# Reshaping a Nanobody Against Bacterial tRNA-Specific Adenosine Deaminase

The target is a bacterial tRNA-specific adenosine deaminase, and the binder is a nanobody. Both are numbered sequentially along the chains shown.

Target: MTFSVFDKKMMNLAIHEALISVSKNEVPIGSVLTKNNKVLSKGHNLSIEQNDPTAHAEIITIRNACDKINNYRLTGSTLYTTLEPCLMCFGAIINSRVERLVVGALDEENGAPISNREFLNKLDLNHKVEIEVGLYRERCSGILKKFFQEKRSNKKLCPDRGMI

Starting nanobody, the first parent: QVQLQESGGGLVQPGGSLRLSCAASGFTIDDAMMRWYRQAPGEEREFVAFIWSPFDFINYADSVKGRFTISRDNGKNTLYLQMNSLKPEDTAVYFCVAQLNLRNRSWGQGTQVTVSS

Modelled complex:
């Protein structure tokens, strides 16, 4: 068993953040950052609201945590996120020295650290992140699938996120 | 074919209560993202409340949390907004909004709520 009761509680908070994004018609991704078993910050996707293509849940969460502790390094921290980070967000995770990353659902098309790891193997990354996957995976992926679903007779989910 | 008809607006004193209803036809409200919006004179439309049944998720604007309650009755295909502890700043036309897909929202005609001091 790789996930504690605390991990489950934190991913539930991240899922709540993702659902807030749904209410704002944003891509439903949420994140929570913790250190010493305390929440430092929470965030959700705000790209449309902020007119900022970098305003992903992970970026918002990392920025808010750094601001809260007056430090650009988040050593000893854990980031919980409902969807596998893209290349940009994984870069921010490395740069901020996040120690542990807990991922809900994989993103086969755009996920960097697991789904498309082979493109990272040629890089000499200056920080190693412990990565764990699958905490509430079905619920995390289900939010995305339902959000992108359009009325149809026999079609799968909308391909905007690599689904049919 | 999607139709939304709001009702229940009116004149009420500060501290009073109203219950708005939104009767829906042409679709099942349980299949849509449902919202209440409001618009005060001379202002932009403002988000009030959201309900999304697949995940039993409800969200409110900060200005109405603890005072307003969104709910639905699937049997009557009707969305509700219970408004308690009303303030003059809640004076607005209230709109029911349905979103069945990512591109389009269907709006009702609105119902006037007036909170007079």
């Amino acid at each position: 068993m790789t996930f504690s009761v605390f991990d489950k509680k934190m991913m539930n908070l991240a899922i709540h953040e993702a659902l807030i994004s749904v209410s704002k018609n944003e891509v439903p991704i949420g994140s929570v950052l913790t250190k010493n078993n305390k929440v430092l910050s929470k965030g959700h996707n705000l790209s449309i609201e902020q007119n900022d293509p970098t305003a992903h849940a992970e970026i918002i969460t990392i920025r808010n945590a750094c601001d809260k502790i007056n430090n650009y390094r988040l050593t000893g921290s854990t980031l919980y996120t409902t969807l596998e980070p893209c290349l940009m967000c994984f870069g921010a995770i490395i740069n901020s020295r996040v120690e542990r990353l807990v991922v809900g659902a994989l993103d086969e098309e755009n996920g960097a650290p697991i789904s498309n790891r082979e493109f990272l193997n040629k890089l000499d990354l200056n920080h190693k992140v412990e990565i764990e996957v699958g905490l509430y995976r079905e619920r995390c992926s289900g939010i995305l699938k339902k959000f992108f679903q359009e009325k149809r007779s026999n079609k799968k989910l909308c391909p905007d996120r690599g689904m049919i | 074919q999607v139709q939304l008809q709001e009702s229940g607006g009116g004149l009420v004193q500060p501290g009073g209560s109203l219950r708005l209803s939104c009767a829906a036809s042409g679709f099942t409200i349980d299949d849509a993202m449902m919202r209440w919006y409001r618009q005060a004179p001379g202002e932009e439309r403002e988000f009030v409340a959201f309900i999304w049944s697949p995940f039993d998720f409800i969200n409110y604007a900060d200005s109405v949390k603890g005072r307003f309650t969104i709910s639905r009755d699937n049997g009557k295909n009707t969305l509700y907004l219970q408004m308690n502890s009303l303030k003059p700043e809640d004076t607005a036309v209230y709109f029911c909004v349905a979103q069945l897909n990512l591109r389009n929202r269907s709006w009702g005609q609105g119902t006037q709520v007036t909170v007079s001091s």

Every structure and binding effect described here is a computed estimate, not a measurement, and would need experiments to confirm it.

## F50L and P54E

Both mutations fell in CDR2. In the parent, the binder's F50 packed against the target's V22 and S23, while P54 rested on the target's K146. F50L kept a greasy side chain but made it smaller and non-aromatic. P54E introduced a negative charge.

Our model estimated that F50L with P54E strongly diminished binding, so the parent stayed. The model did not settle on a trustworthy placement for the variant, which left no new contacts to read. Charge alone would have favored a glutamate beside a lysine, so simple chemistry does not explain this result.

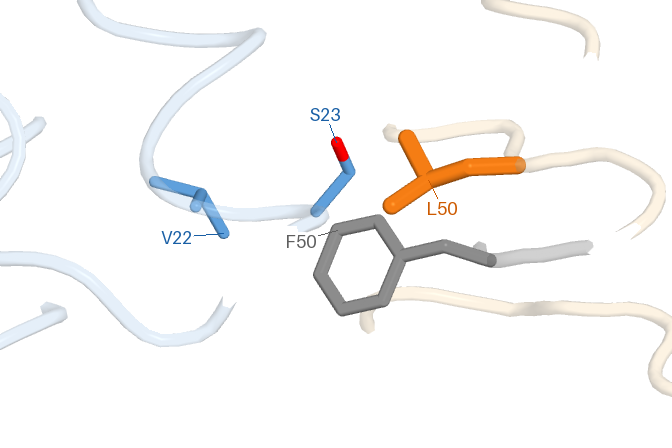
Close-up of F50L near the target's V22 and S23, with the old side chain in gray, the new one in orange and the target's residues in blue. These views use one predicted model apiece and draw its polar contacts as dashes; the text goes by what most predictions agree on, which may be fewer bonds.

## W52Q and F55L

These two mutations were also in CDR2. The binder's W52 lay across the target's L19, V22, K146 and F147, and F55 packed on L19, G142, I143 and K146. W52Q replaced a broad aromatic with a polar chain, and F55L shrank a second aromatic.

Scored the W52Q/F55L variant; predicted verdict: strongly detrimental. The parent was kept. Again no reliable pose emerged. A likely reason is that glutamine is a poor substitute for tryptophan over greasy residues such as L19, V22 and F147, though F55L may have contributed.

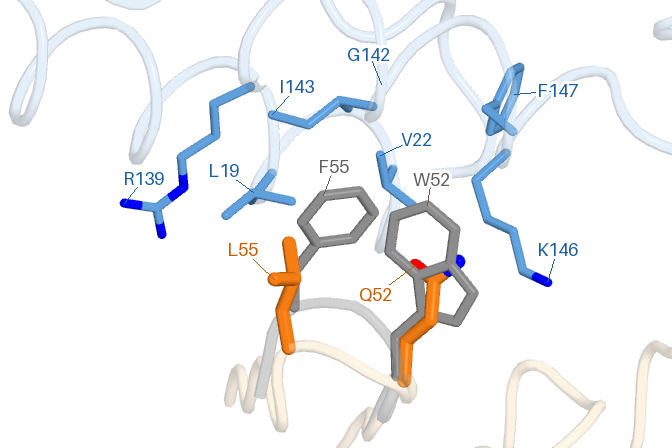
Close-up of W52Q and F55L, with the variant laid onto the earlier design's pose, near the target's L19, V22, R139, G142, I143, K146 and F147.

## F57Y and R105N

F57, in CDR2, packed on the target's L19 and I20. R105, in CDR3, made only slight contact with the target's N25. F57Y added a hydroxyl to the ring, and R105N exchanged a long charged chain for a short neutral one.

The F57Y/R105N form of the binder was predicted to grip the target far less tightly, and the parent was retained. Its position on the target could not be modelled with confidence. The tyrosine's polar hydroxyl may have suited the greasy L19 and I20 poorly, but the pair does not show which mutation mattered.

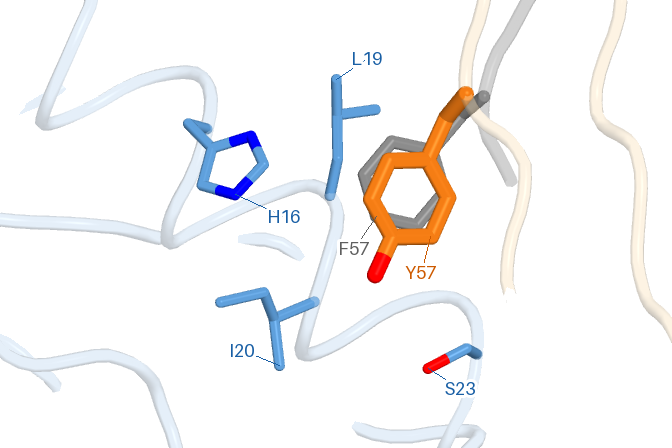
Close-up of F57Y near the target's H16, L19, I20 and S23.

## F50Y and L102Y

The parent's F50 still packed on the target's V22 and S23. In CDR3, L102 packed on the target's F147 and F148. Both positions became tyrosine, which added a hydroxyl at 50 and an aromatic ring at 102.

Our model estimated that F50Y with L102Y strongly diminished binding, so neither mutation was carried forward. With no dependable pose, the contacts could not say which tyrosine was at fault. One possibility is that the added hydroxyl at 50 disturbed the packing against V22.

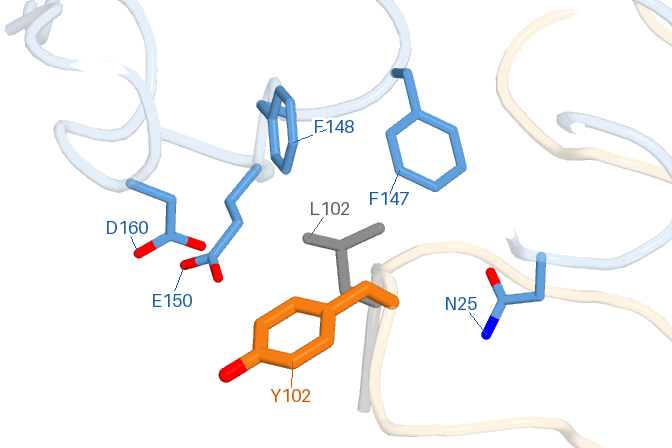
Close-up of L102Y, with the variant laid onto the earlier design's pose, near the target's N25, F147, F148, E150 and D160.

## F57W and L102I

F57W put a larger aromatic where phenylalanine had packed on the target's L19 and I20. L102I swapped one greasy side chain for another of similar size, facing the target's F147 and F148.

Scored the F57W/L102I variant; predicted verdict: strongly detrimental. The parent remained in place. The model offered no convincing arrangement of the two proteins. Tryptophan may simply have been too bulky at 57, although L102I cannot be ruled out as a cause.

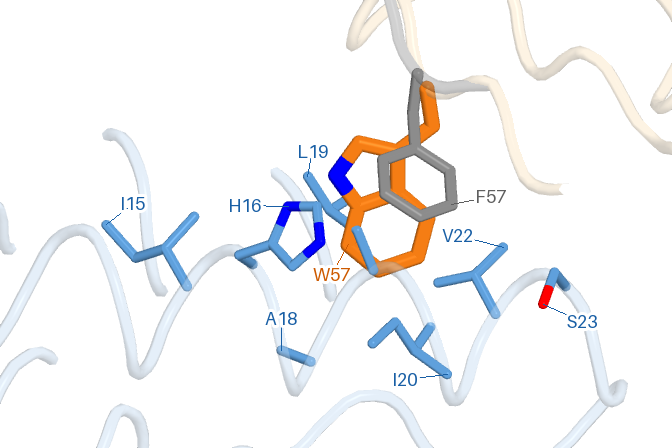
Close-up of F57W, with the variant laid onto the earlier design's pose, near the target's I15, H16, A18, L19, I20, V22 and S23.

## N101G and L102Y

Both mutations were in CDR3. N101 had no lasting contact with the target, while L102 packed on the target's F147 and F148. N101G removed a side chain, and L102Y brought in an aromatic ring.

The N101G/L102Y form of the binder was predicted to grip the target more tightly, and it became the new parent. Y102 kept its packing on F147 and F148, and its backbone gained a hydrogen bond to E150. G101 lightly brushed F147, Q149, E150 and K151, while N104 formed a hydrogen bond to S153. An aromatic ring plausibly suits the two phenylalanines, but L102Y had fared badly alongside F50Y, so its partner mutation matters too.

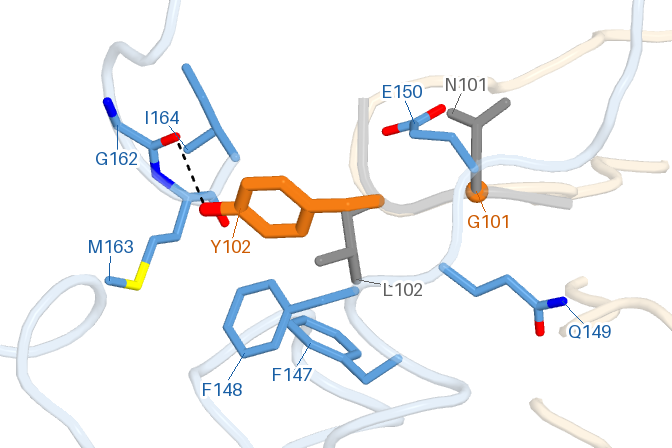
Close-up of N101G and L102Y, with the old binder laid onto the new pose, near the target's F147, F148, Q149, E150, G162, M163 and I164.

## F57V and R105W

In the new parent, F57 packed on the target's H16, L19 and I20, and R105 grazed N25. F57V cut the side chain down, while R105W put a large aromatic at the edge of the interface.

Our model estimated that F57V with R105W diminished binding, and the parent was kept. W105 did pack on N25, and the backbones of Y102 and the target's F147 formed a hydrogen bond. But V57 reached only L19, and the hydrogen bonds from R35 to the backbone of S23 and from N104 to S153 disappeared. The smaller valine probably covered too little of the surface.

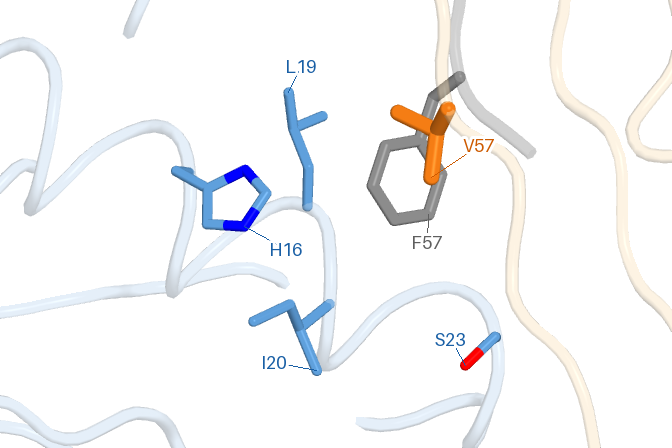
Close-up of F57V near the target's H16, L19, I20 and S23.

## F50L and P54E in the new parent

This pair now met a parent carrying G101 and Y102. As before, F50 packed on the target's V22 and S23, and P54 on K146.

Scored the F50L/P54E variant; predicted verdict: inconsequential. The parent did not change. L50 held the same two residues, and E54 both packed on K146 and formed a salt bridge with it. R35 and R105 gained hydrogen bonds to N25, and F47 packed on S23. Against that, R35 lost its bond to the backbone of S23, Q99 its bond to N25, and N104 its bond to S153. These gains and losses may have roughly cancelled.

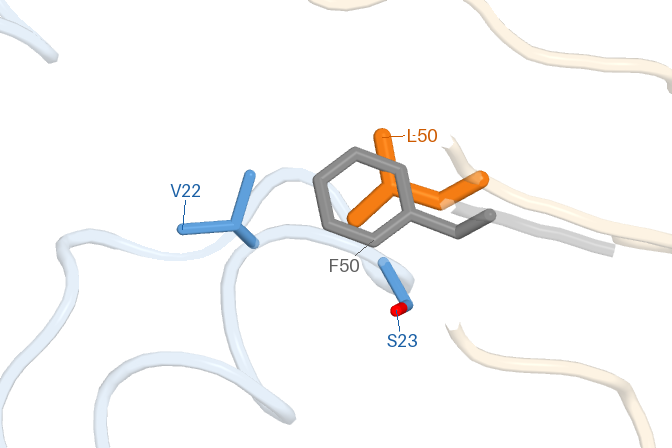
Close-up of F50L near the target's V22 and S23.

## D31S and G101F

D31, in CDR1, had slight contact with the target's K151. G101 skimmed F147, Q149, E150 and K151. D31S removed a negative charge, and G101F added a large aromatic.

The D31S/G101F form of the binder was predicted to grip the target just as tightly, so the parent stayed. F101 packed on Q149 and E150, S31 touched K146 lightly, and the backbones of Y102 and F147 formed a hydrogen bond. N104 lost its bond to S153. A greasy ring probably gained little from polar Q149 and charged E150.

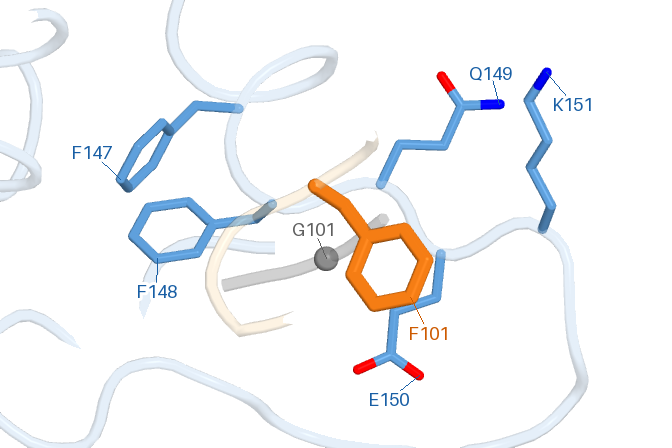
Close-up of G101F near the target's F147, F148, Q149, E150 and K151.

## G26D, P54E and F55L

G26, in CDR1, had no lasting contact with the target. P54 packed on K146, and F55 on L19, G142, I143 and K146. Two of the mutations added negative charge, and the third trimmed an aromatic to leucine.

Our model estimated that the three mutations together boosted binding, and the triple variant became the parent. E54 formed salt bridges with K146 and K151, D26 came near S153 and N154, and L55 kept only light contact with L19, I143 and K146. The backbone of D31 bonded to K151, and R105 to N25. W52 no longer packed on F147, and the bonds from Q99 to N25 and N104 to S153 were lost. Negative charge facing two lysines is a likely help, but no variant separated the three mutations.

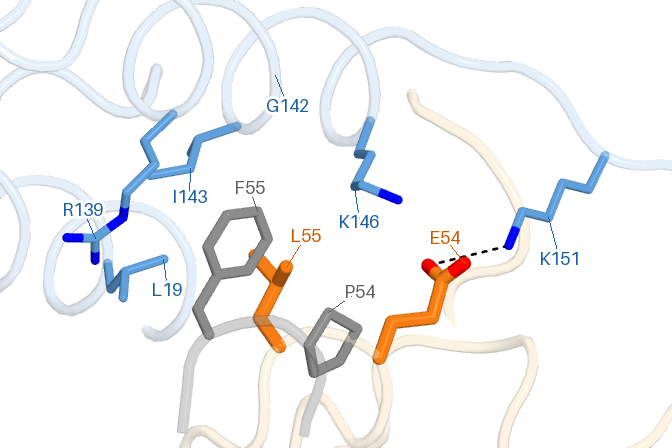
Close-up of P54E and F55L near the target's L19, R139, G142, I143, K146 and K151.

## D31F and Y102D

In this parent, the backbone of D31 made a hydrogen bond to the target's K151. Y102 packed on F147 and F148, while its backbone bonded to E150 and to the backbone of Q149. D31F replaced an acid with an aromatic, and Y102D did the reverse.

Scored the D31F/Y102D variant; predicted verdict: strongly detrimental. The parent held. No believable pose came out of the modelling. A small, charged aspartate was probably a poor match for two phenylalanines, though D31F could also have done harm.

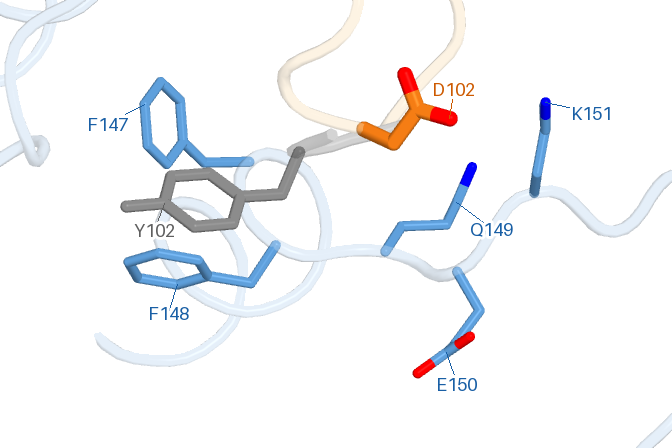
Close-up of Y102D near the target's F147, F148, Q149, E150 and K151.

## F27W, D31R and F50T

F27, in CDR1, only grazed the target's N154. D31 bonded to K151 through its backbone, and F50 packed on V22 and S23. The mutations enlarged an aromatic, reversed a charge and put a small polar residue at 50.

The F27W/D31R/F50T form of the binder was predicted to grip the target far less tightly, and the parent was unchanged. Its contacts could not be assigned with any certainty. Threonine probably offered too little greasy surface to V22, but three simultaneous mutations leave the cause open.

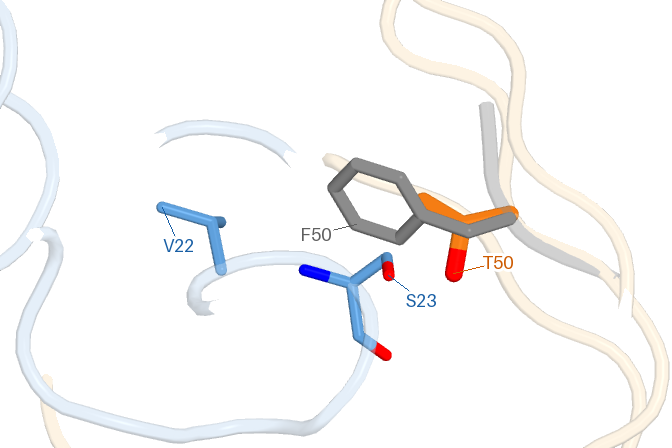
Close-up of F50T, with the variant laid onto the earlier design's pose, near the target's V22 and S23.

## R103L and R105V

In CDR3, the backbone of R103 made a hydrogen bond to the target's E150, and R105 made one to N25. Both arginines were replaced by uncharged, greasy residues.

Our model estimated that R103L with R105V boosted binding, and this variant became the parent. L103 merely skirted E150, and V105 had no lasting contact. Q99 now bonded to N25, and L100 packed on K151. The backbone bonds from D31 to K151, and from Y102 to Q149 and E150, were lost. The contacts do not clearly explain the gain.

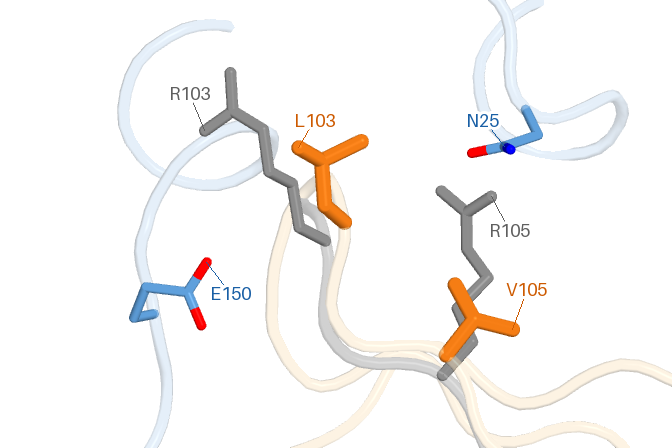
Close-up of R103L and R105V near the target's N25 and E150.

## E54F and Y102R

E54 packed on the target's K146 and formed salt bridges with K146 and K151, while Y102 packed on F147 and F148. E54F traded charge for an aromatic, and Y102R did the opposite.

Scored the E54F/Y102R variant; predicted verdict: detrimental. The parent stayed. F54 packed on G142, I143 and K146. R102 still packed on both phenylalanines, and its backbone bonded to E150. L55 moved from K146 to L19, while F47 and N59 stopped packing on S23. Losing the negative charge opposite two lysines is a likely reason.

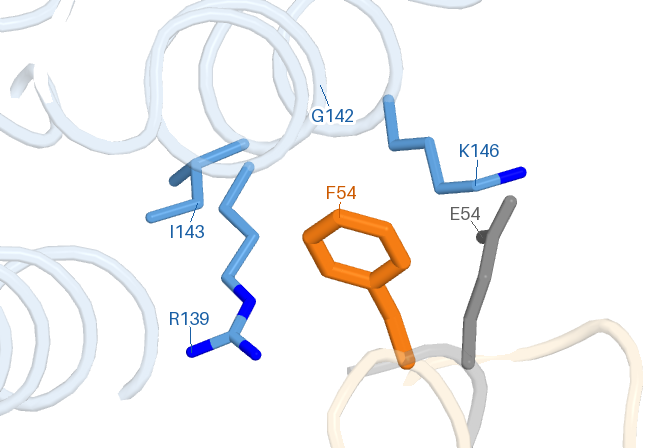
Close-up of E54F, with the old binder laid onto the new pose, near the target's R139, G142, I143 and K146.

## R35Q and W52I

The side chain of R35, in CDR1, made hydrogen bonds to the backbone of the target's V22 and S23. W52 packed on L19, V22, I143, K146 and F147. R35Q shortened the chain and removed its charge, and W52I replaced a broad aromatic with a smaller greasy residue.

The R35Q/W52I form of the binder was predicted to grip the target far less tightly, so the parent stood. No firm pose was obtained. Isoleucine probably could not cover the area that tryptophan had, although R35Q may share the blame.

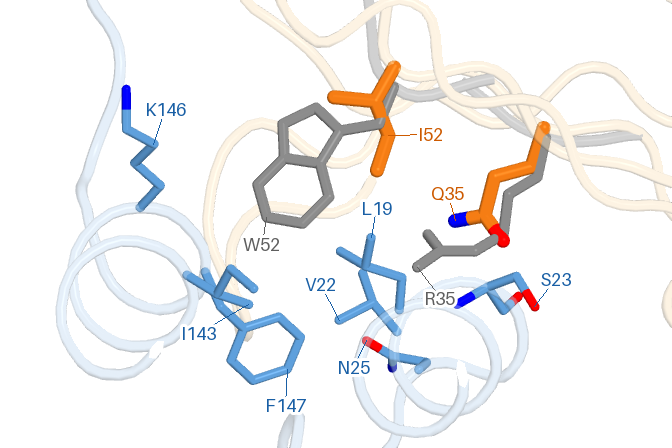
Close-up of R35Q and W52I, with the variant laid onto the earlier design's pose, near the target's L19, V22, S23, N25, I143, K146 and F147.

## The best design

The overall best was the parent that came from R103L and R105V. It also carried G26D, P54E, F55L, N101G and L102Y, and was predicted to bind far better than the starting nanobody, with moderate confidence in its interface.

Final nanobody: QVQLQESGGGLVQPGGSLRLSCAASDFTIDDAMMRWYRQAPGEEREFVAFIWSELDFINYADSVKGRFTISRDNGKNTLYLQMNSLKPEDTAVYFCVAQLGYLNVSWGQGTQVTVSS

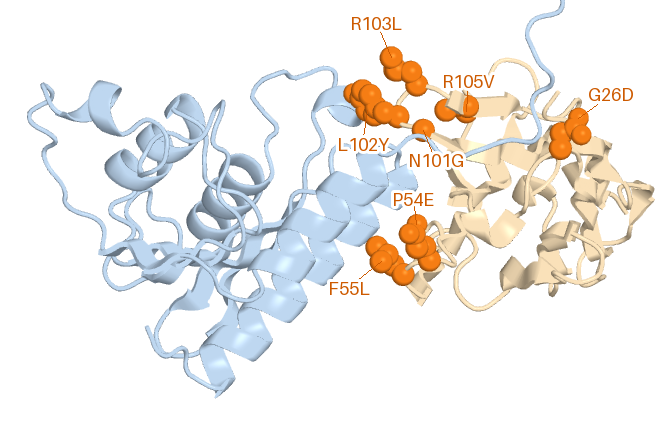
The whole final complex, with the target in pale blue, the binder in pale orange and the side chains that differ from the start as orange spheres.

## What this target wants from a binder

The predictions favor a greasy, aromatic core. At 52, tryptophan covers L19, V22, I143, K146 and F147, and the variants with glutamine or isoleucine there both fell far behind. At 57, phenylalanine suits H16, L19 and I20: tyrosine, tryptophan and valine all appeared in losing variants, though never alone. Position 50 also wants a greasy side chain against V22 and S23. Leucine was tolerated in one parent but not in another, while the variants with tyrosine or threonine did poorly.

At 102, the predictions favor tyrosine over F147 and F148, given suitable partners, and advise against aspartate or arginine. At 54, glutamate can pair with K146 and K151, though its benefit was never isolated. Arginine at 35 is worth keeping for its bonds to the backbone of V22 and S23, since the one variant without it did badly, along with a change at 52.

The edges are less clear. Position 101 accepted glycine or phenylalanine, and leucine at 103 with valine at 105 was favored as a pair. The most general lesson is about context: F50L with P54E was strongly unfavorable in one parent and neutral in the next, so a mutation's predicted value belongs to the design around it.